A phenylalanine stands out on the helical face of the target, a four helix bundle protein from Bacteroidota, its nonpolar ring set between an aspartate and an arginine. The binder is a 71-residue minibinder with two helices.

Target sequence: MSKIESFEDLTVYQNGLQLAIDLYKKLAHSKEYSLKDQIFRSAVSIPSNIAEGFEREYNKEFIRFLRIVKGSSGELRTQIYIAEGIGIIEKETAMELVSKCKHISSMLRNLIKTRTERFRD

Starting binder: SFMLRGLKTLLRLAKAMKKMIERKLKRLQDDGDADPADIERAKAMLKRAKRQIAELKQLIKEQKEEDAANQ

Folding the sequences together gives this model.
Amino acid sequence: MSKIESFEDLTVYQNGLQLAIDLYKKLAHSKEYSLKDQIFRSAVSIPSNIAEGFEREYNKEFIRFLRIVKGSSGELRTQIYIAEGIGIIEKETAMELVSKCKHISSMLRNLIKTRTERFRD
Amino acid sequence: SFMLRGLKTLLRLAKAMKKMIERKLKRLQDDGDADPADIERAKAMLKRAKRQIAELKQLIKEQKEEDAANQ
């Protein structure tokens, strides 16, 4: 079992980083520049805001940033649905990416619950 | 471009993660009481981080070529 000594130890951070990489790879060839830009903004914000919230060192601040990240995860999931709907992502690929977004959202929900219940500011 | 900036940000994050994992692995290996499962997990995380860095470097190279071609 890994000890959580830094934000890099958080599974949600690691998975968020990989999801952003996967999206850049899957969308590298798309000419839908506006949607692609929106997707990348949402994707990069996930690991970036987890890191920022953790480094603030106040539990309430970390929870606030985790809620922002959960919003970005939902936004990204919606953007992936749109990308599939207009044909720039295949259905199977979109389903895989959506599943990863849902997993990140679930991890965020559990982490927020843990932080709220175990660490009273 | 924004896309290139985003990729460079991800590369910085992946490199920072690799460094942190390296420090953790060294501490675990130096600790006589370390759980072997923790050592194996840290090794797997390090391998993943190295792969991510390689992927990002390739994506950055490709994005620079695309940006140049679009002038």

All structures and binding outcomes here are model predictions, and experiments might show otherwise. Each swap is made in the binder on the best design so far, called the reference.

## Design 1

Problem: Categorise E to Q at position 66: affinity-enhancing, affinity-reducing or affinity-neutral.

Solution: Affinity-neutral in the prediction, so the reference stays. Binder E66, on helix 2, only grazes target A28, and Q66 finds no lasting partner. The charge seems to matter little at this edge.

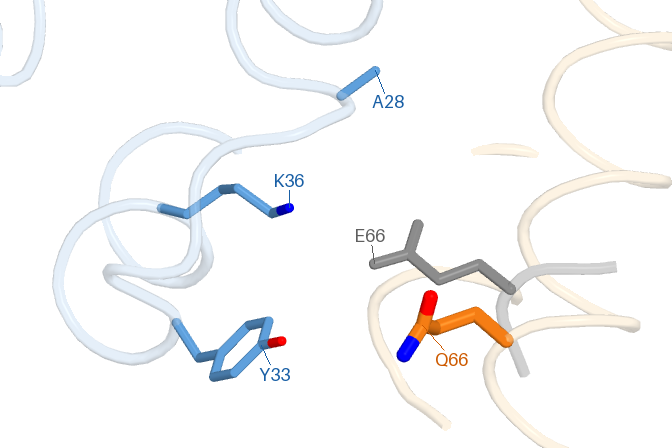
E to Q at position 66 near target A28, Y33 and K36, with the old side chain gray, the new one orange and target residues blue. In every panel, a dashed line is a polar contact in that particular model; the text goes by what most predictions agree on, which may be fewer bonds.

## Design 2

Problem: Does M to R at position 20 make the binder stick better?

Solution: Yes, predicted binding improves, and this becomes the reference. On helix 1, binder M20 rests against target E8. Arginine keeps that contact, reaches target S6 and forms a salt bridge with E8. A positive charge probably suits this acidic patch better than neutral methionine.

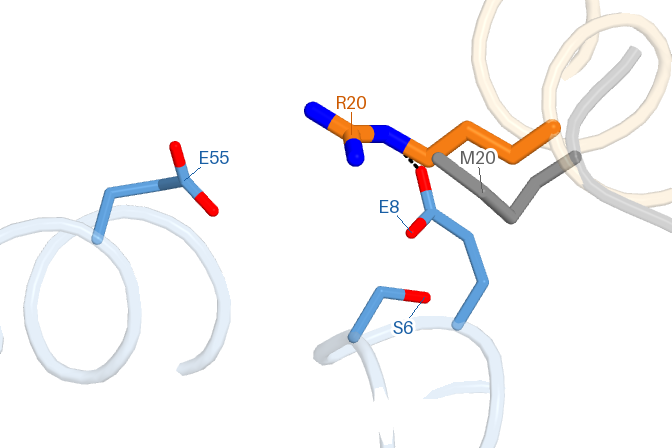
M to R at position 20, with target S6, E8 and E55.

## Design 3

Problem: With G to L at position 6 and L to I at position 13, does the binder hold on any differently?

Solution: Yes, it is predicted to hold on better, and both helix 1 swaps carry forward. Glycine only brushes target Y24 and V44, whereas leucine lies against the ring of target F40. Position 13 moves from target P47 to Y13 and L17. Elsewhere, binder M17 and M45 gain contacts while binder F2 and L10 lose some. Covering F40 plausibly helps, as may replacing a flexible glycine in a helix, but neither swap can be credited alone.

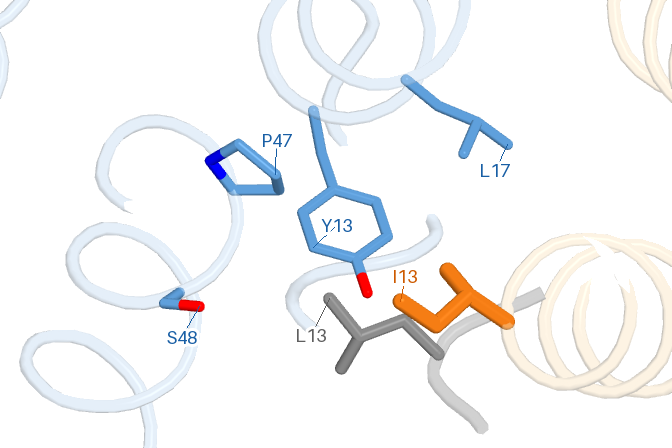
L to I at position 13, with target Y13, L17, P47 and S48.

## Design 4

Problem: Label I to G at position 13 as gain, loss or neutral for binding.

Solution: A large predicted loss, so I13 stays. Isoleucine packs against target Y13 and L17, while glycine scarcely reaches Y13. The salt bridge from binder K24 to target D9 also disappears. Removing the side chain likely leaves a gap and loosens the helix.

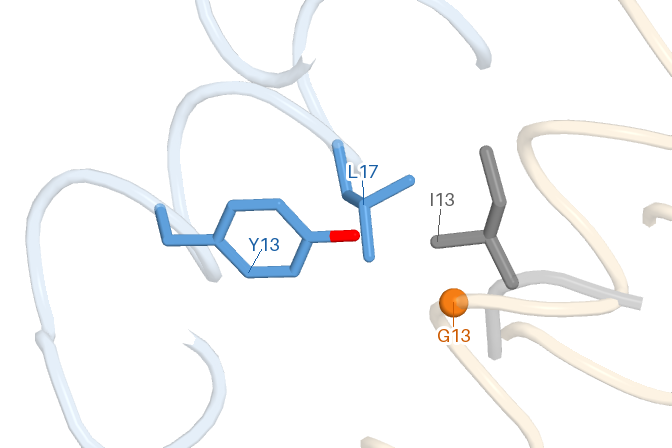
I to G at position 13, with target Y13 and L17.

## Design 5

Problem: Is R to L at position 48 affinity-enhancing, affinity-reducing or affinity-neutral?

Solution: Affinity-neutral, as modelled, and the reference stands. Binder R48, on helix 2, lies against target Q14 and N15 and hydrogen-bonds to N15. Leucine keeps only the Q14 contact, suggesting that the hydrogen bond is dispensable.

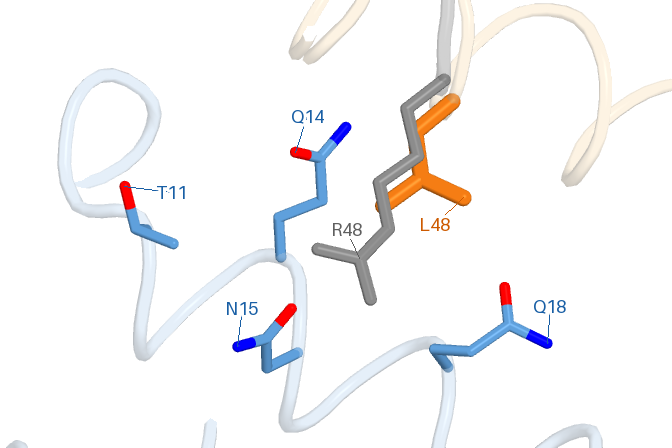
R to L at position 48, with target T11, Q14, N15 and Q18.

## Design 6

Problem: Would Q to V at position 63 make the binder stick better?

Solution: No, predicted binding stays roughly where it was, and Q63 remains. This helix 2 glutamine hydrogen-bonds to target Y24. Valine's side chain cannot, and only skims the tyrosine, so the bond appears to add little.

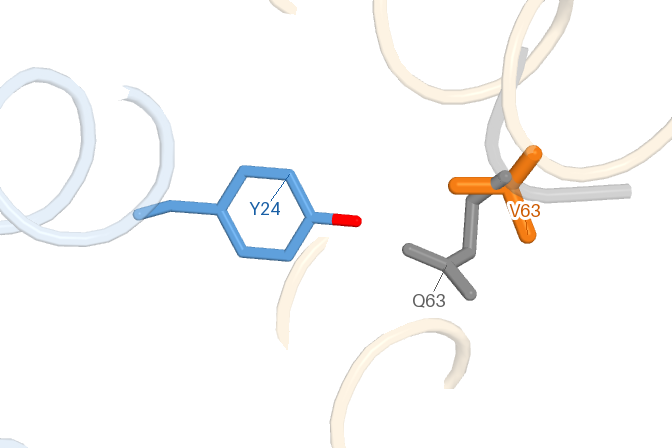
Q to V at position 63, with target Y24.

## Design 7

Problem: If we swap R to H at position 48, does the binder's hold change?

Solution: Yes, it is predicted to lose much of its hold, and the swap is dropped. Arginine contacts target Q14 and N15, but the histidine variant cannot be placed reliably on the target. Since leucine is tolerated here, losing arginine's contacts does not explain the result.

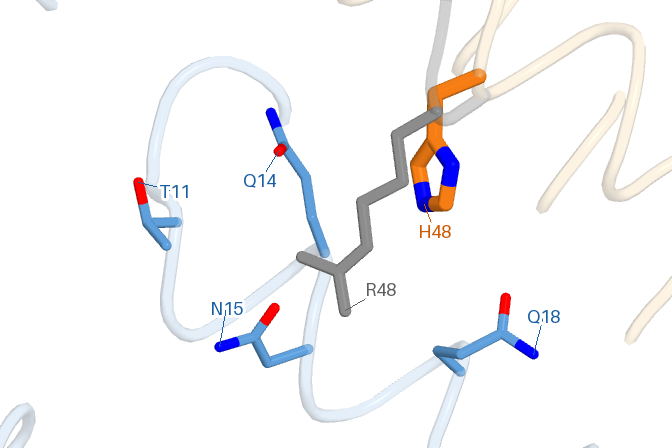
R to H at position 48, with target T11, Q14, N15 and Q18.

## Design 8

Problem: Label E to P at position 55 with L to K at position 59 as gain, loss or neutral.

Solution: A large loss in computed binding, and neither is kept. On helix 2, binder E55 hydrogen-bonds to target Q18, touches I21 and forms a salt bridge with K25, though it sits near the like-charged target D22. Binder L59 rests on target Y24 and K25. The variant has no dependable bound structure. Proline may disrupt the helix and lysine may repel K25, but their effects cannot be separated.

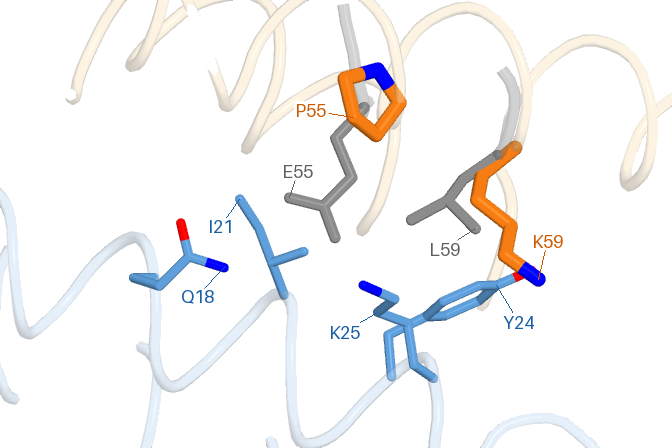
E to P at position 55 and L to K at position 59, laid onto the earlier design's pose, with target Q18, I21, Y24 and K25.

## Design 9

Problem: Categorise A to M at position 14 by its effect on affinity.

Solution: Strongly affinity-reducing in the prediction, so alanine stays. Binder A14, on helix 1, lightly touches target L17, and with methionine no convincing binding arrangement emerges. There may be room here only for a small side chain.

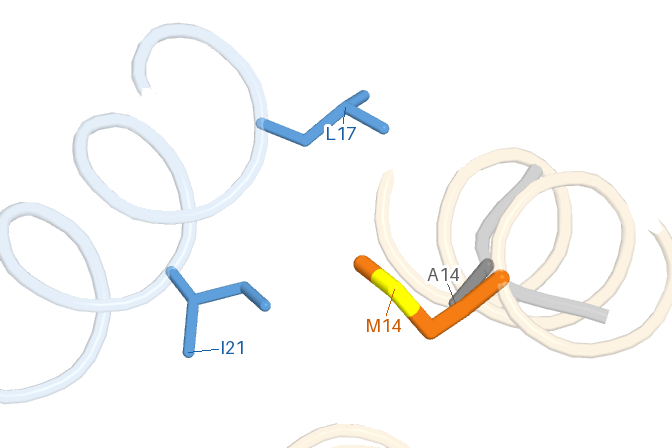
A to M at position 14, with target L17 and I21.

## Design 10

Problem: In your view, does F to W at position 2 improve binding?

Solution: No, modelled binding is about the same, and the reference is unchanged. At the start of helix 1, either ring lies against target F40, although binder M3 loses target K36 in the variant. The larger ring seems to offer nothing extra.

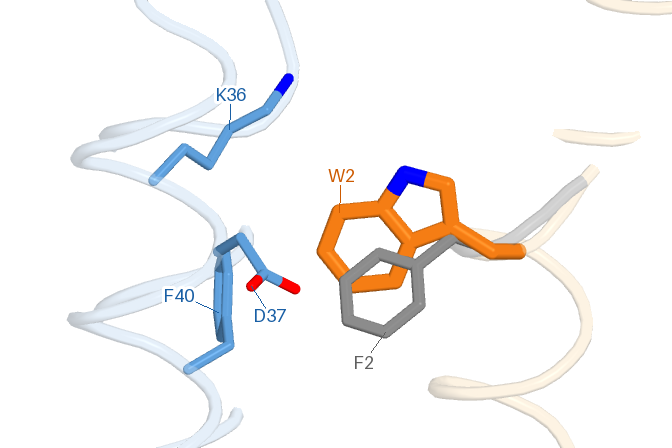
F to W at position 2, with target K36, D37 and F40.

## Design 11

Problem: If we swap F to I at position 2, does the binder hold on any differently?

Solution: Not really; the predicted hold is as before, and F2 stays. Isoleucine gives up target F40 without finding another steady contact, and binder M3 again loses target K36. Position 2 apparently contributes little.

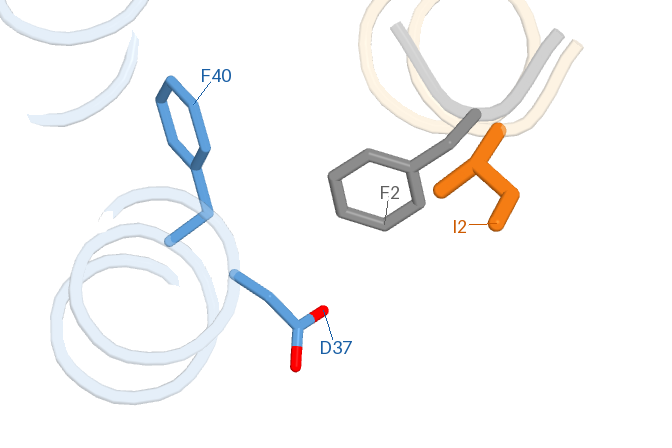
F to I at position 2, with target D37 and F40.

## Design 12

Problem: Label T to R at position 9 as gain, loss or neutral.

Solution: A large predicted gain, making this the reference. Binder T9, on helix 1, has no lasting target contact, and arginine only grazes target S48, but the binder shifts on the target. Binder F2 gains target D37 and R41, and binder L6 gains target V44. Binder L10, I13 and M17 lose target A20, L17 and E8, respectively. Arginine's own contacts do not explain the gain, which may come from the new seating.

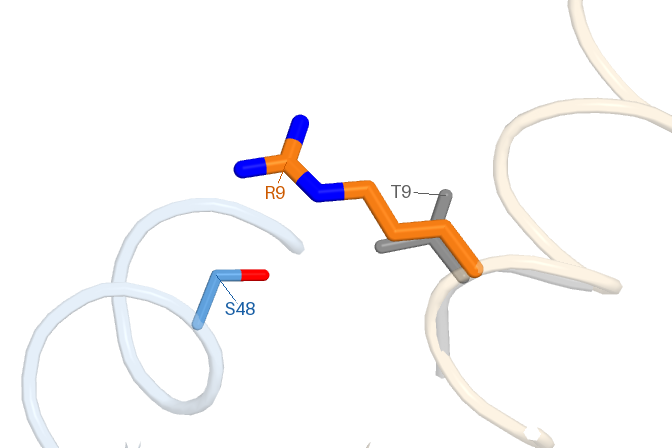
T to R at position 9, with the old binder laid onto the new pose and target S48 shown.

## Design 13

Problem: Categorise M to Y at position 17 with R to W at position 41: affinity-enhancing, affinity-reducing or affinity-neutral.

Solution: Affinity-reducing, as computed, so both are dropped. On helix 1, binder M17 fits against target Y13, A51 and F54. Tyrosine keeps Y13 but trades the others for target L10 and Q14, hydrogen-bonding to the backbone of that leucine. On helix 2, position 41 touches target F7 either way, though neighbouring binder A42 loses it. Leaving A51 and F54 may be costly, but either swap could be responsible.

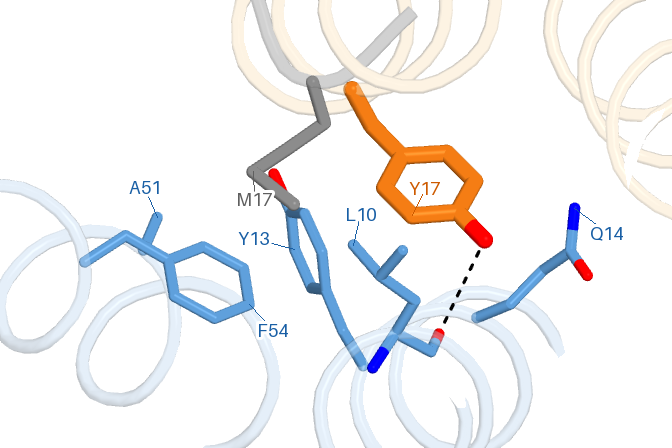
M to Y at position 17, with target L10, Y13, Q14, A51 and F54.

## Design 14

Problem: Does D to E at position 30 make the binder stick better?

Solution: No, predicted binding hardly moves, and the reference stays. Neither residue, at the far end of helix 1, keeps contact with the target, and the charge is unchanged.

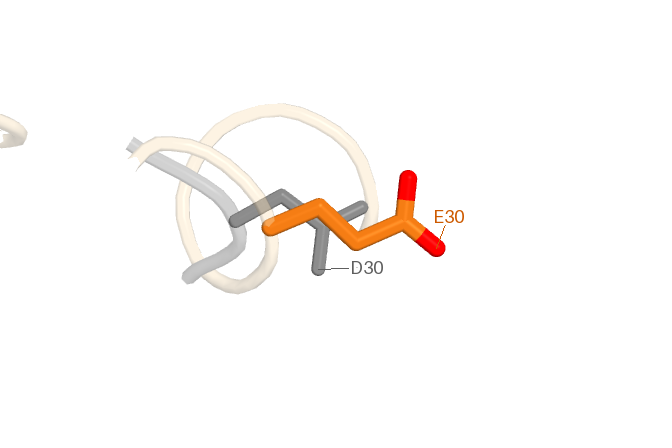
D to E at position 30, with no target residue close enough to draw.

## Design 15

Problem: With R to S at position 48, does the binder hold the target any differently?

Solution: Not really; the modelled hold is much the same, and R48 remains. Serine loses the hydrogen bond to target N15 and only brushes target Q14, while binder R9 gains a hydrogen bond to target S48. As with leucine, arginine's length and charge appear unnecessary.

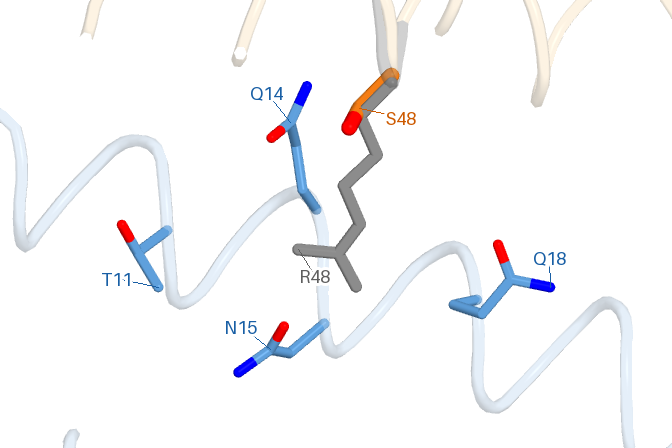
R to S at position 48, with target T11, Q14, N15 and Q18.

## Design 16

Problem: Label F to I at position 2 with M to Q at position 3 as gain, loss or neutral.

Solution: Neutral in the prediction, and neither carries forward. Position 2 keeps target R41 but loses D37. Binder Q3 retains methionine's packing against target Y24 and F40, and adds hydrogen bonds to target D37 and, through its own backbone, Y24. Binder L59 loses Y24. The new bonds may merely repay the cost of taking polar groups out of water.

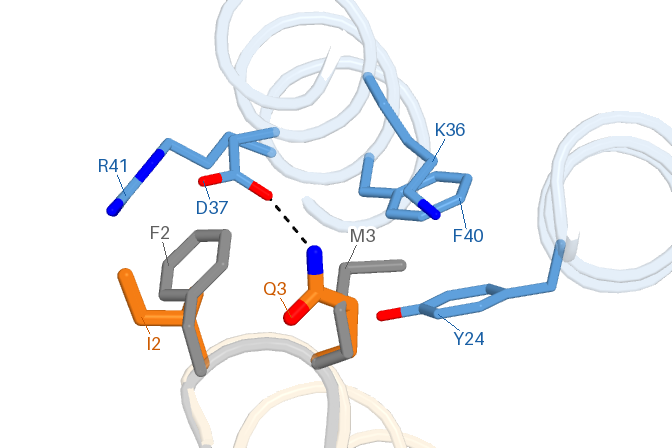
M to Q at position 3 and F to I at position 2, with target Y24, K36, D37, F40 and R41.

## Design 17

Problem: Categorise A to W at position 14 with R to I at position 41 by the effect on affinity.

Solution: Strongly affinity-reducing, as modelled, and the reference stands. Binder A14 just reaches target Y13 and L17, and binder R41 leans on target F7. The variant finds no reliable placement. Crowding at position 14 would agree with the methionine result, though the swap at 41 may contribute.

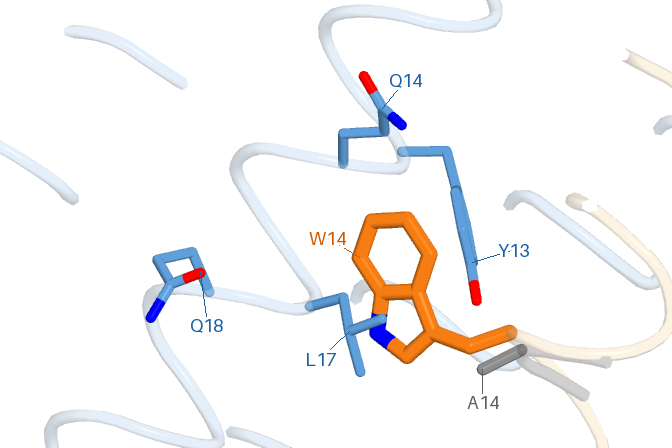
A to W at position 14, laid onto the earlier design's pose, with target Y13, Q14, L17 and Q18.

## Design 18

Problem: Would I to M at position 13 make the binder stick better?

Solution: No, predicted binding is far worse, so I13 stays. Isoleucine sits against target Y13 and S48, whereas methionine meets target Y13, L17 and P47. Binder M17 trades target A51 and F54 for E8 and Q14, and binder R20 loses its salt bridge with target E55. The longer side chain may unseat this stretch of helix 1, outweighing the new contacts.

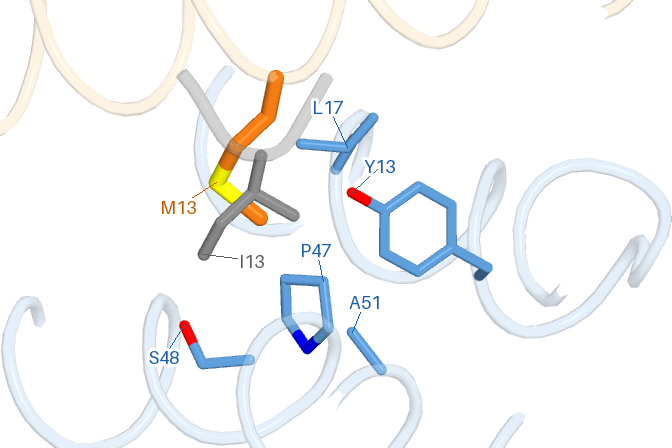
I to M at position 13, with target Y13, L17, P47, S48 and A51.

## What the target wants

The best overall is design 12, predicted to bind far better than the start. It carries G to L at position 6, T to R at position 9, L to I at position 13 and M to R at position 20.

Final binder: SFMLRLLKRLLRIAKAMKKRIERKLKRLQDDGDADPADIERAKAMLKRAKRQIAELKQLIKEQKEEDAANQ

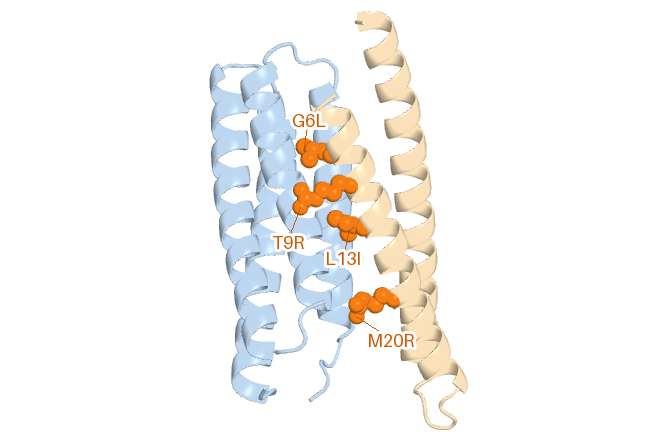
The final complex, with the target pale blue, the binder pale orange and side chains that differ from the start as orange spheres.

The predictions favor a nonpolar stripe along helix 1. Binder M3, L6, L7 and L10 surround target F40, I13 meets target Y13, and M17 reaches target A51 and F54. Shape seems to matter at position 13, where isoleucine far outdoes glycine and methionine. Arginine is favored at position 20, where it ends up paired with target E5 and E55, and at position 9, for less clear reasons.

On helix 2, binder D38, R41, A42 and M45 gather around target F7, while binder Q52, E55, L56 and L59 combine packing and polar bonds along the target stretch from Q14 to K25. Most of these are never varied, so their individual worth is unknown. The swaps tried at positions 2, 30, 63 and 66 make little difference, and position 48 accepts leucine or serine.

The predictions favor keeping position 14 small and avoiding histidine at 48. They also argue against proline at 55 combined with lysine at 59, and tyrosine at 17 combined with tryptophan at 41.